# An antibody Fv against a GspE N-terminal domain

Our target is the type II secretion system protein GspE N-terminal domain-containing protein from Spirochaetota.

Target sequence (residues unprefixed): MKKKPAASRIGETLVRIGAMTEAQVKEVLYIQREKYNFEKMFGEIALELQLVDQETIEKILSGAYASPPGSP

Starting Fv (heavy chain H:, light chain L:, each numbered sequentially): VH: QVQLVQSGAEVKKPGSSVKVSCKASGGTDSSSQYSWVRQAPGQGLEWMGWIRAFSGTTNYAQKFQGRVIITADESSNTAYMELNSLKSEDTAVYYCAKPILRRRSGGRYSSTRFFDIWGQGTMVTVSS VL: DIVLTQTPLSLPVSLGDQASISCRSSQSLVNINGNNLLHWYLQKPGQSPKLLIYKASNRESGVPDRFSGSGSGTDFTLKISRVEAEDLGVYFCSQSTIFTPITFGAGTKLELK

Every structure and verdict here comes from prediction, with no affinity measured.

## 1. H:Ser111Ala

We begin in CDR-H3, where H:Ser111 hydrogen-bonds to the backbone of Gln50 and, through its own backbone, to Asp53. The predicted outcome for H:Ser111Ala, against the starting design, is a gain, so this candidate becomes the parent sequence.

Alanine keeps the Asp53 bond and packs against Gln50 and Val52. A small nonpolar group probably suits this spot better than a hydroxyl.

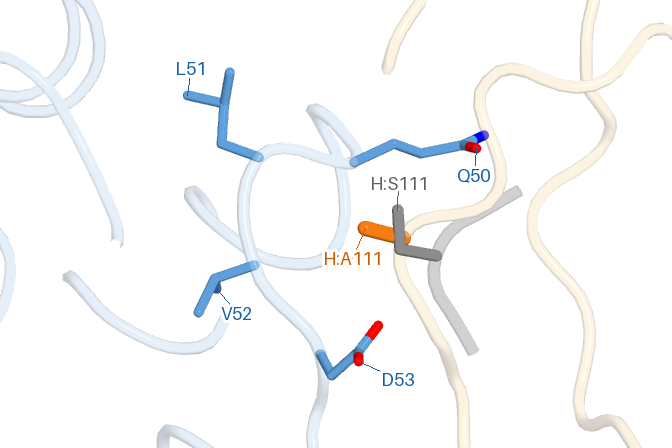
H:Ser111Ala beside Gln50, Val52 and Asp53, with the old side chain gray, the new one orange and the target blue. Each close-up shows one of several predicted models, with close polar atoms joined by dashes; the discussion ignores those that don't recur across predictions.

## 2. H:Pro99Asp, H:Tyr109Asn, H:Arg113Met

Staying in CDR-H3, H:Pro99 rests on Gln50, H:Tyr109 bonds to Gln54 through its backbone, and H:Arg113 grazes Gln50. The complex with this triple variant is predicted to bind far less tightly than the parent sequence.

No reliable pose emerges, and we cannot single out one mutation.

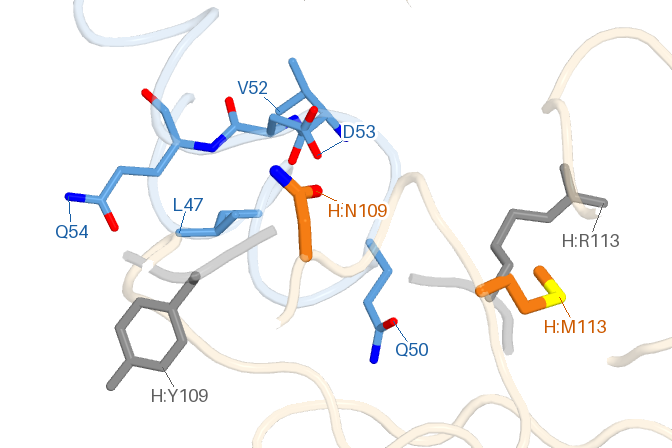
H:Tyr109Asn and H:Arg113Met near Gln50, Asp53 and Gln54, overlaid on the earlier pose.

## 3. H:Tyr109His

Now we change only H:Tyr109, the backbone partner of Gln54. Adding H:Tyr109His should make binding weaker, the model predicts.

The backbone bonds survive, while over in CDR-H2, H:Phe54 loses touch with Tyr30. The local contacts don't explain the loss.

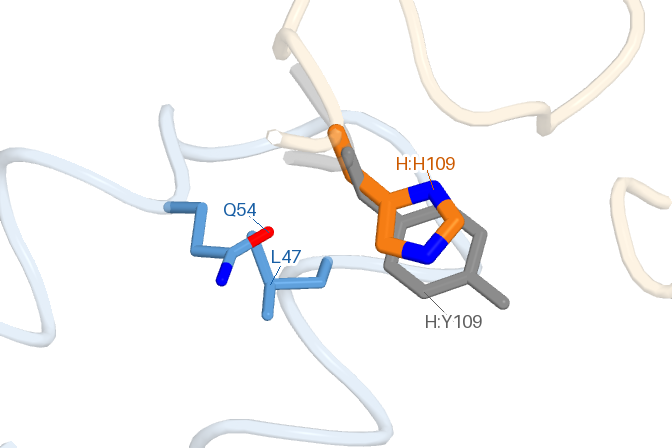
H:Tyr109His beside Leu47 and Gln54.

## 4. H:Thr57Ser, H:Tyr109Pro, L:Phe99Asn

In CDR-H2, H:Thr57 packs and hydrogen-bonds with Glu27. H:Tyr109 holds Gln54, and L:Phe99 in CDR-L3 covers Gly18, Met20 and Thr21. Together, these mutations are predicted to be unfavorable for binding.

The pose is uncertain, and with three loops altered, the cause stays open.

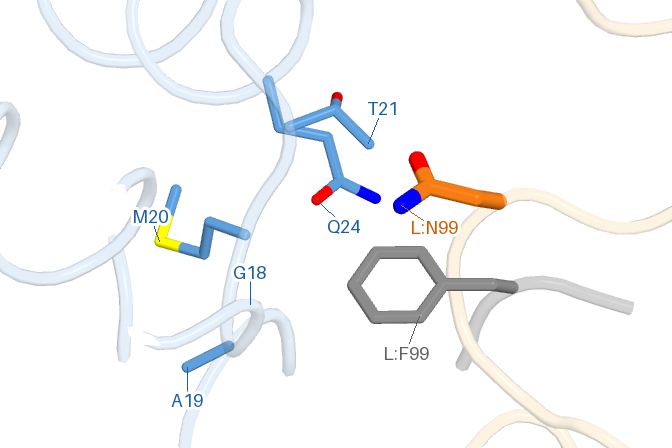
L:Phe99Asn near Gly18, Met20, Thr21 and Gln24.

## 5. H:Thr57Ala, H:Ser110Arg, H:Ala111Pro

H:Thr57 bonds to Glu27, H:Ser110 brushes Gln50 and Asp53, and H:Ala111 sits against Gln50 and Val52 while bonding to Asp53. Compared with the parent sequence, the computed outcome is a large loss.

We get no dependable pose. Proline lacks a backbone NH and constrains the loop, which may contribute, but it isn't tested alone.

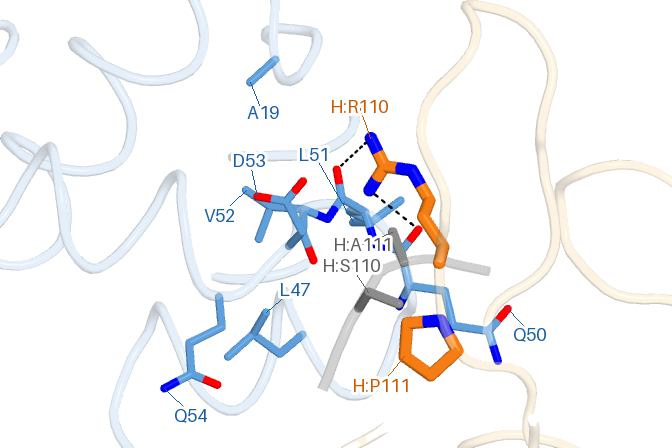
H:Ser110Arg and H:Ala111Pro near Gln50, Val52 and Asp53.

## 6. H:Arg52Ile

Turn to CDR-H2, where H:Arg52 forms a salt bridge with Glu27 and leans on Leu49. The H:Arg52Ile complex is expected to bind far less tightly than the parent sequence.

The model cannot place it with confidence. Isoleucine has neither arginine's charge nor its reach, so the missing salt bridge is a likely cause.

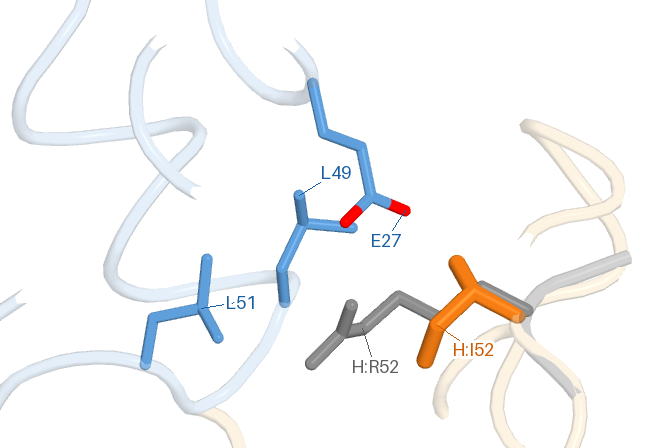
H:Arg52Ile near Glu27, Leu49 and Leu51, overlaid on the earlier pose.

## 7. H:Tyr109His, H:Ala111Tyr, L:Phe99Met

Recall that H:Tyr109 holds Gln54, H:Ala111 nestles against Gln50 and Val52, and L:Phe99 covers Gly18, Met20 and Thr21. Adding these mutations should make predicted binding much weaker.

There is no convincing pose. The histidine alone cost less, so the other changes probably add harm, perhaps through crowding at H:111.

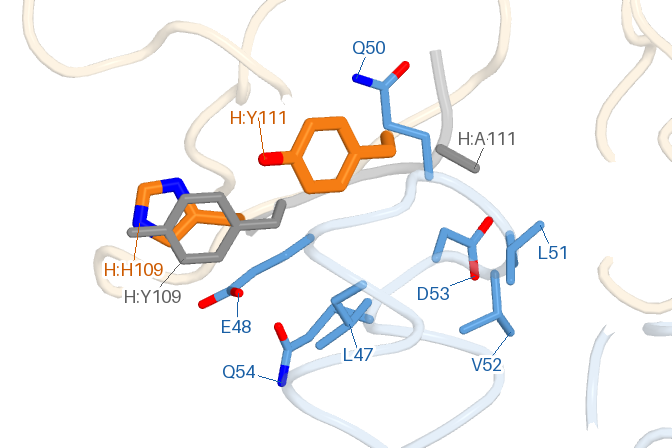
H:Ala111Tyr and H:Tyr109His near Leu47, Gln50, Val52 and Gln54.

## 8. H:Arg52His

We return to H:Arg52 and its salt bridge with Glu27. H:Arg52His is predicted to be strongly unfavorable for binding.

Again the pose is unresolved. Histidine is shorter and mostly neutral, so polarity alone apparently cannot replace a long, positive side chain.

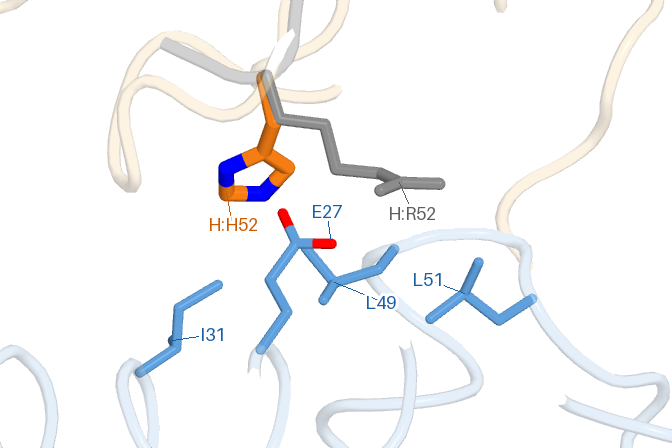
H:Arg52His near Glu27, Ile31 and Leu49, overlaid on the earlier pose.

## 9. H:Ala111Leu

Here we vary only H:Ala111, whose methyl group meets Gln50 and Val52. The predicted outcome for H:Ala111Leu, relative to the parent sequence, is a large loss.

No trustworthy pose appears. Leucine is nonpolar too, so size is the likely problem, consistent with the tyrosine candidate.

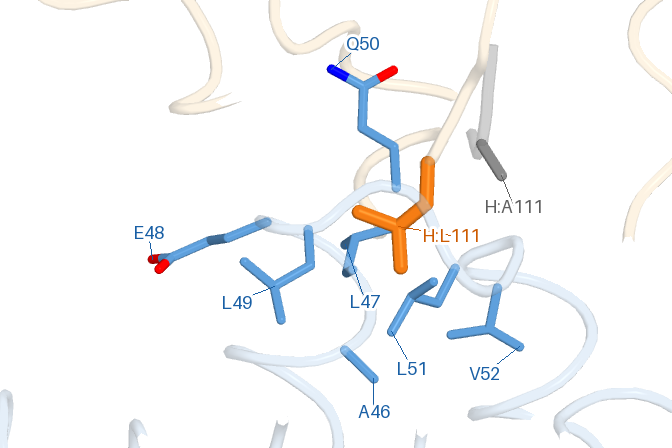
H:Ala111Leu near Leu47, Gln50 and Val52, overlaid on the earlier pose.

## 10. H:Ser30Phe, H:Phe54Ile, H:Arg108Asn

H:Ser30 in CDR-H1 touches Glu48, and H:Phe54 lies across Tyr30, Ile31, Glu34 and Lys35. H:Arg108 in CDR-H3 touches Gln54 and pairs with Glu58. This complex is modelled to bind about as tightly as the parent sequence, which we keep.

H:Phe30 and H:Ile54 both reach Tyr36, but the isoleucine gives up Tyr30 and Glu34, and H:Asn108 forfeits the salt bridge. Gains and losses may cancel.

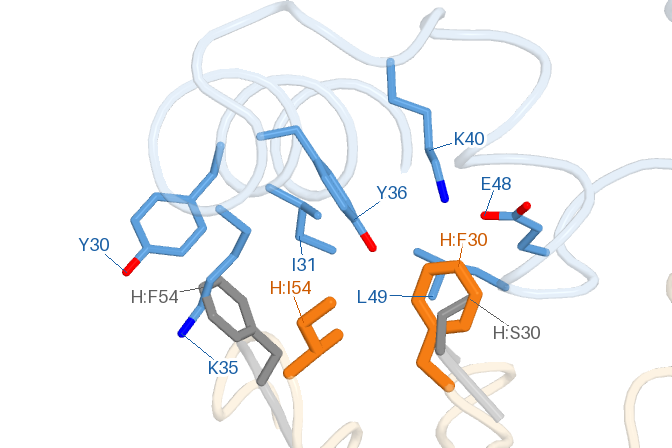
H:Phe54Ile and H:Ser30Phe near Tyr30, Ile31, Lys35, Tyr36 and Glu48.

## 11. H:Thr57Val

H:Thr57 both packs against Glu27 and hydrogen-bonds to it. Adding H:Thr57Val should make binding tighter, by prediction, and this becomes our parent sequence.

Valine keeps the branched shape and the packing without the hydrogen bond. With H:Arg52 already pairing with Glu27, shape may matter more here than polarity. Serine and alanine, both in losing combinations, lack that branch.

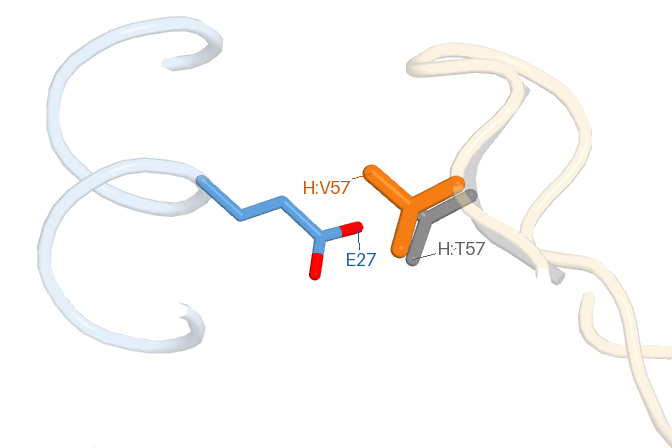
H:Thr57Val beside Glu27.

## 12. H:Ser31Asn, H:Gln33Pro, H:Phe114Gly

In CDR-H1, H:Ser31 only skims Glu48 and Gln50, and H:Gln33 skims Leu49. H:Phe114 in CDR-H3 makes no lasting target contact. The combination is predicted to be favorable for binding, and we carry all three mutations forward.

H:Asn31 hydrogen-bonds to Lys35, Tyr36 and Glu48, H:Pro33 packs on Gln50, and H:Gly114 stays clear of the target. CDR-L1 loses bonds to Asp53 and Lys59. An amide can both donate and accept hydrogen bonds, which plausibly suits this mixed-charge patch, though no mutation is isolated.

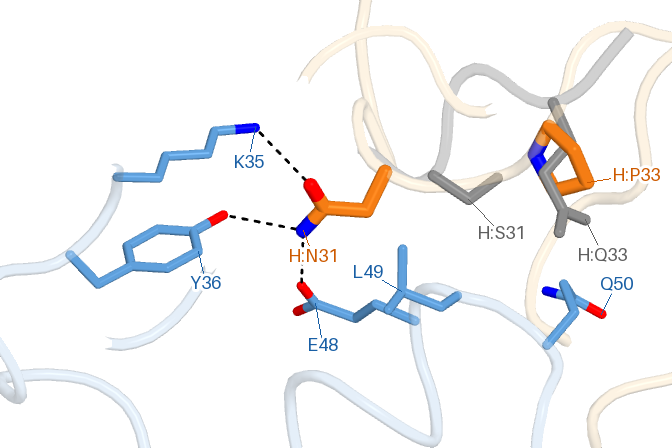
H:Ser31Asn and H:Gln33Pro near Lys35, Tyr36, Glu48 and Gln50.

## 13. H:Asn31Phe, L:Asn33Tyr, L:Phe99Ser

H:Asn31 bonds to Lys35, Tyr36 and Glu48. L:Asn33 in CDR-L1 touches Glu55 and bonds to Thr56, while L:Phe99 rests on Thr21. Against the parent sequence, the computed outcome is a large loss.

The candidate has no well-defined pose. Swapping two bonded amides for bulky rings could be responsible, but we can't separate the three effects.

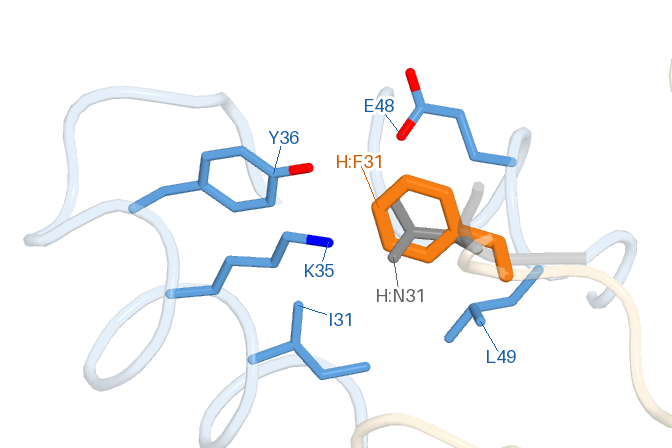
H:Asn31Phe near Lys35, Tyr36 and Glu48.

## 14. H:Asn31Thr, H:Leu101Pro, H:Gly106Asp

H:Asn31 again starts out linking Lys35, Tyr36 and Glu48. In CDR-H3, H:Leu101 packs against Leu47 and Glu48, and H:Gly106 has no steady partner. This complex is predicted to bind less tightly than the parent sequence.

Threonine keeps only the hydrogen bond to Glu48, proline lets go of Leu47, and aspartate finds no partner. Other CDR-H3 contacts shift, with H:Arg103 gaining a salt bridge to Glu44. The thinner bonding at H:31 and reduced packing at H:101 may both count.

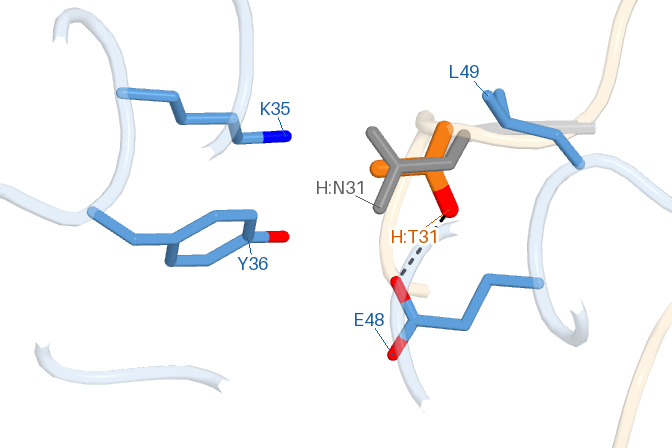
H:Asn31Thr near Lys35, Tyr36 and Glu48.

## 15. L:Leu37Tyr

L:Leu37, in CDR-L1, has no consistent contact with the target. Adding L:Leu37Tyr should leave predicted binding about the same, so the parent sequence stays.

Tyrosine just grazes Asp53, while contacts elsewhere with Leu47 and Glu55 slip away. The ring seems too peripheral to add much.

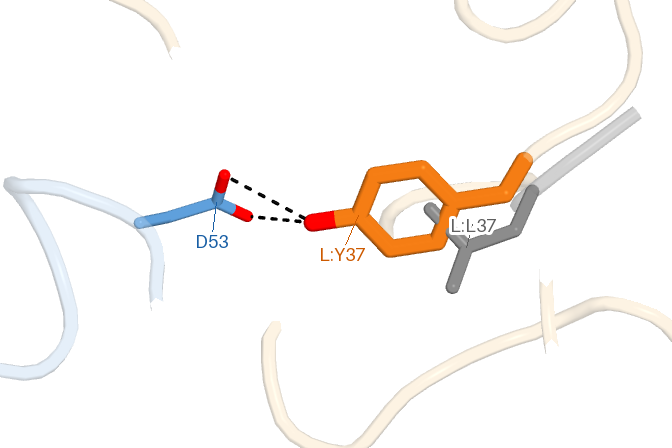
L:Leu37Tyr near Asp53.

## 16. H:Leu101Val, H:Tyr109Pro, L:Phe99Asn

H:Leu101 lies against Leu47 and Glu48, H:Tyr109 touches Leu47 and bonds to Gln54, and L:Phe99 rests on Thr21. These mutations are predicted to be favorable for binding, and we keep them.

Valine preserves both contacts, proline packs against Leu47 and Gln54, and L:Asn99 hydrogen-bonds to Gln24. H:Arg103 gains a salt bridge with Glu44, although it nears the like-charged Lys40, and H:Ala111 loses its hold on Gln50 and Asp53. Notice that H:Tyr109Pro and L:Phe99Asn also appeared in candidate 4, a loss. Their effect may depend on the surrounding sequence, or H:Thr57Ser may have caused that setback.

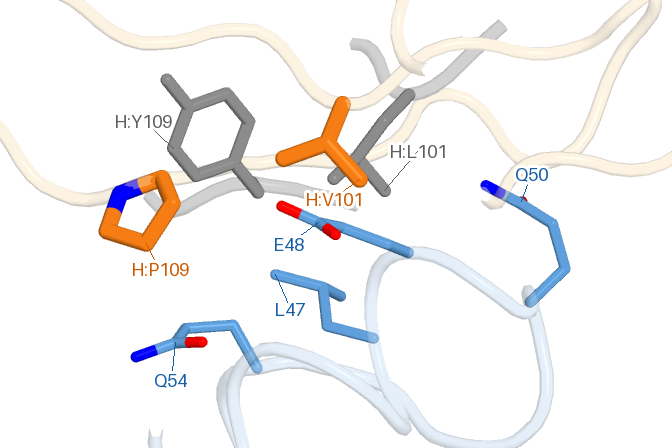
H:Leu101Val and H:Tyr109Pro near Leu47, Glu48 and Gln54.

## What the predictions favor

Candidate 16 is our best design, with a confidently modelled interface and predicted binding far better than at the start.

Final sequence: VH: QVQLVQSGAEVKKPGSSVKVSCKASGGTDSNSPYSWVRQAPGQGLEWMGWIRAFSGVTNYAQKFQGRVIITADESSNTAYMELNSLKSEDTAVYYCAKPIVRRRSGGRPSATRGFDIWGQGTMVTVSS VL: DIVLTQTPLSLPVSLGDQASISCRSSQSLVNINGNNLLHWYLQKPGQSPKLLIYKASNRESGVPDRFSGSGSGTDFTLKISRVEAEDLGVYFCSQSTINTPITFGAGTKLELK

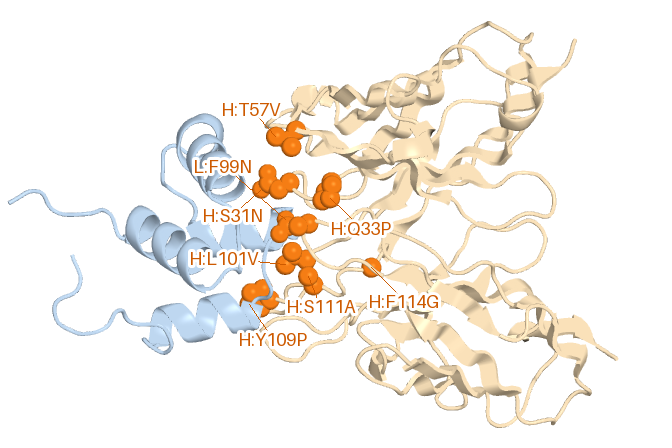
The final complex, with the target pale blue, the binder pale orange and the mutated side chains as orange spheres.

So what does this target want? The predictions favor a long, positive arginine at H:52 facing Glu27, a branched valine nearby at H:57, and a small alanine at H:111. Those preferences rest on single mutations.

From combinations, more tentatively, they favor an amide at H:31 for Lys35, Tyr36 and Glu48, proline at H:33 against Gln50, compact nonpolar residues at H:101 and H:109 over Leu47, and an amide at L:99 for Gln24. The modelled interface also uses the H:Phe54 ring across Tyr30 and Ile31, and positive side chains at H:103, H:108, H:113 and L:55 for the acidic Glu44, Glu48, Asp53 and Glu58.

They argue against replacing H:Arg52 with something shorter and uncharged, adding bulk at H:111, placing histidine at H:109 and, less certainly, giving up the amide at H:31.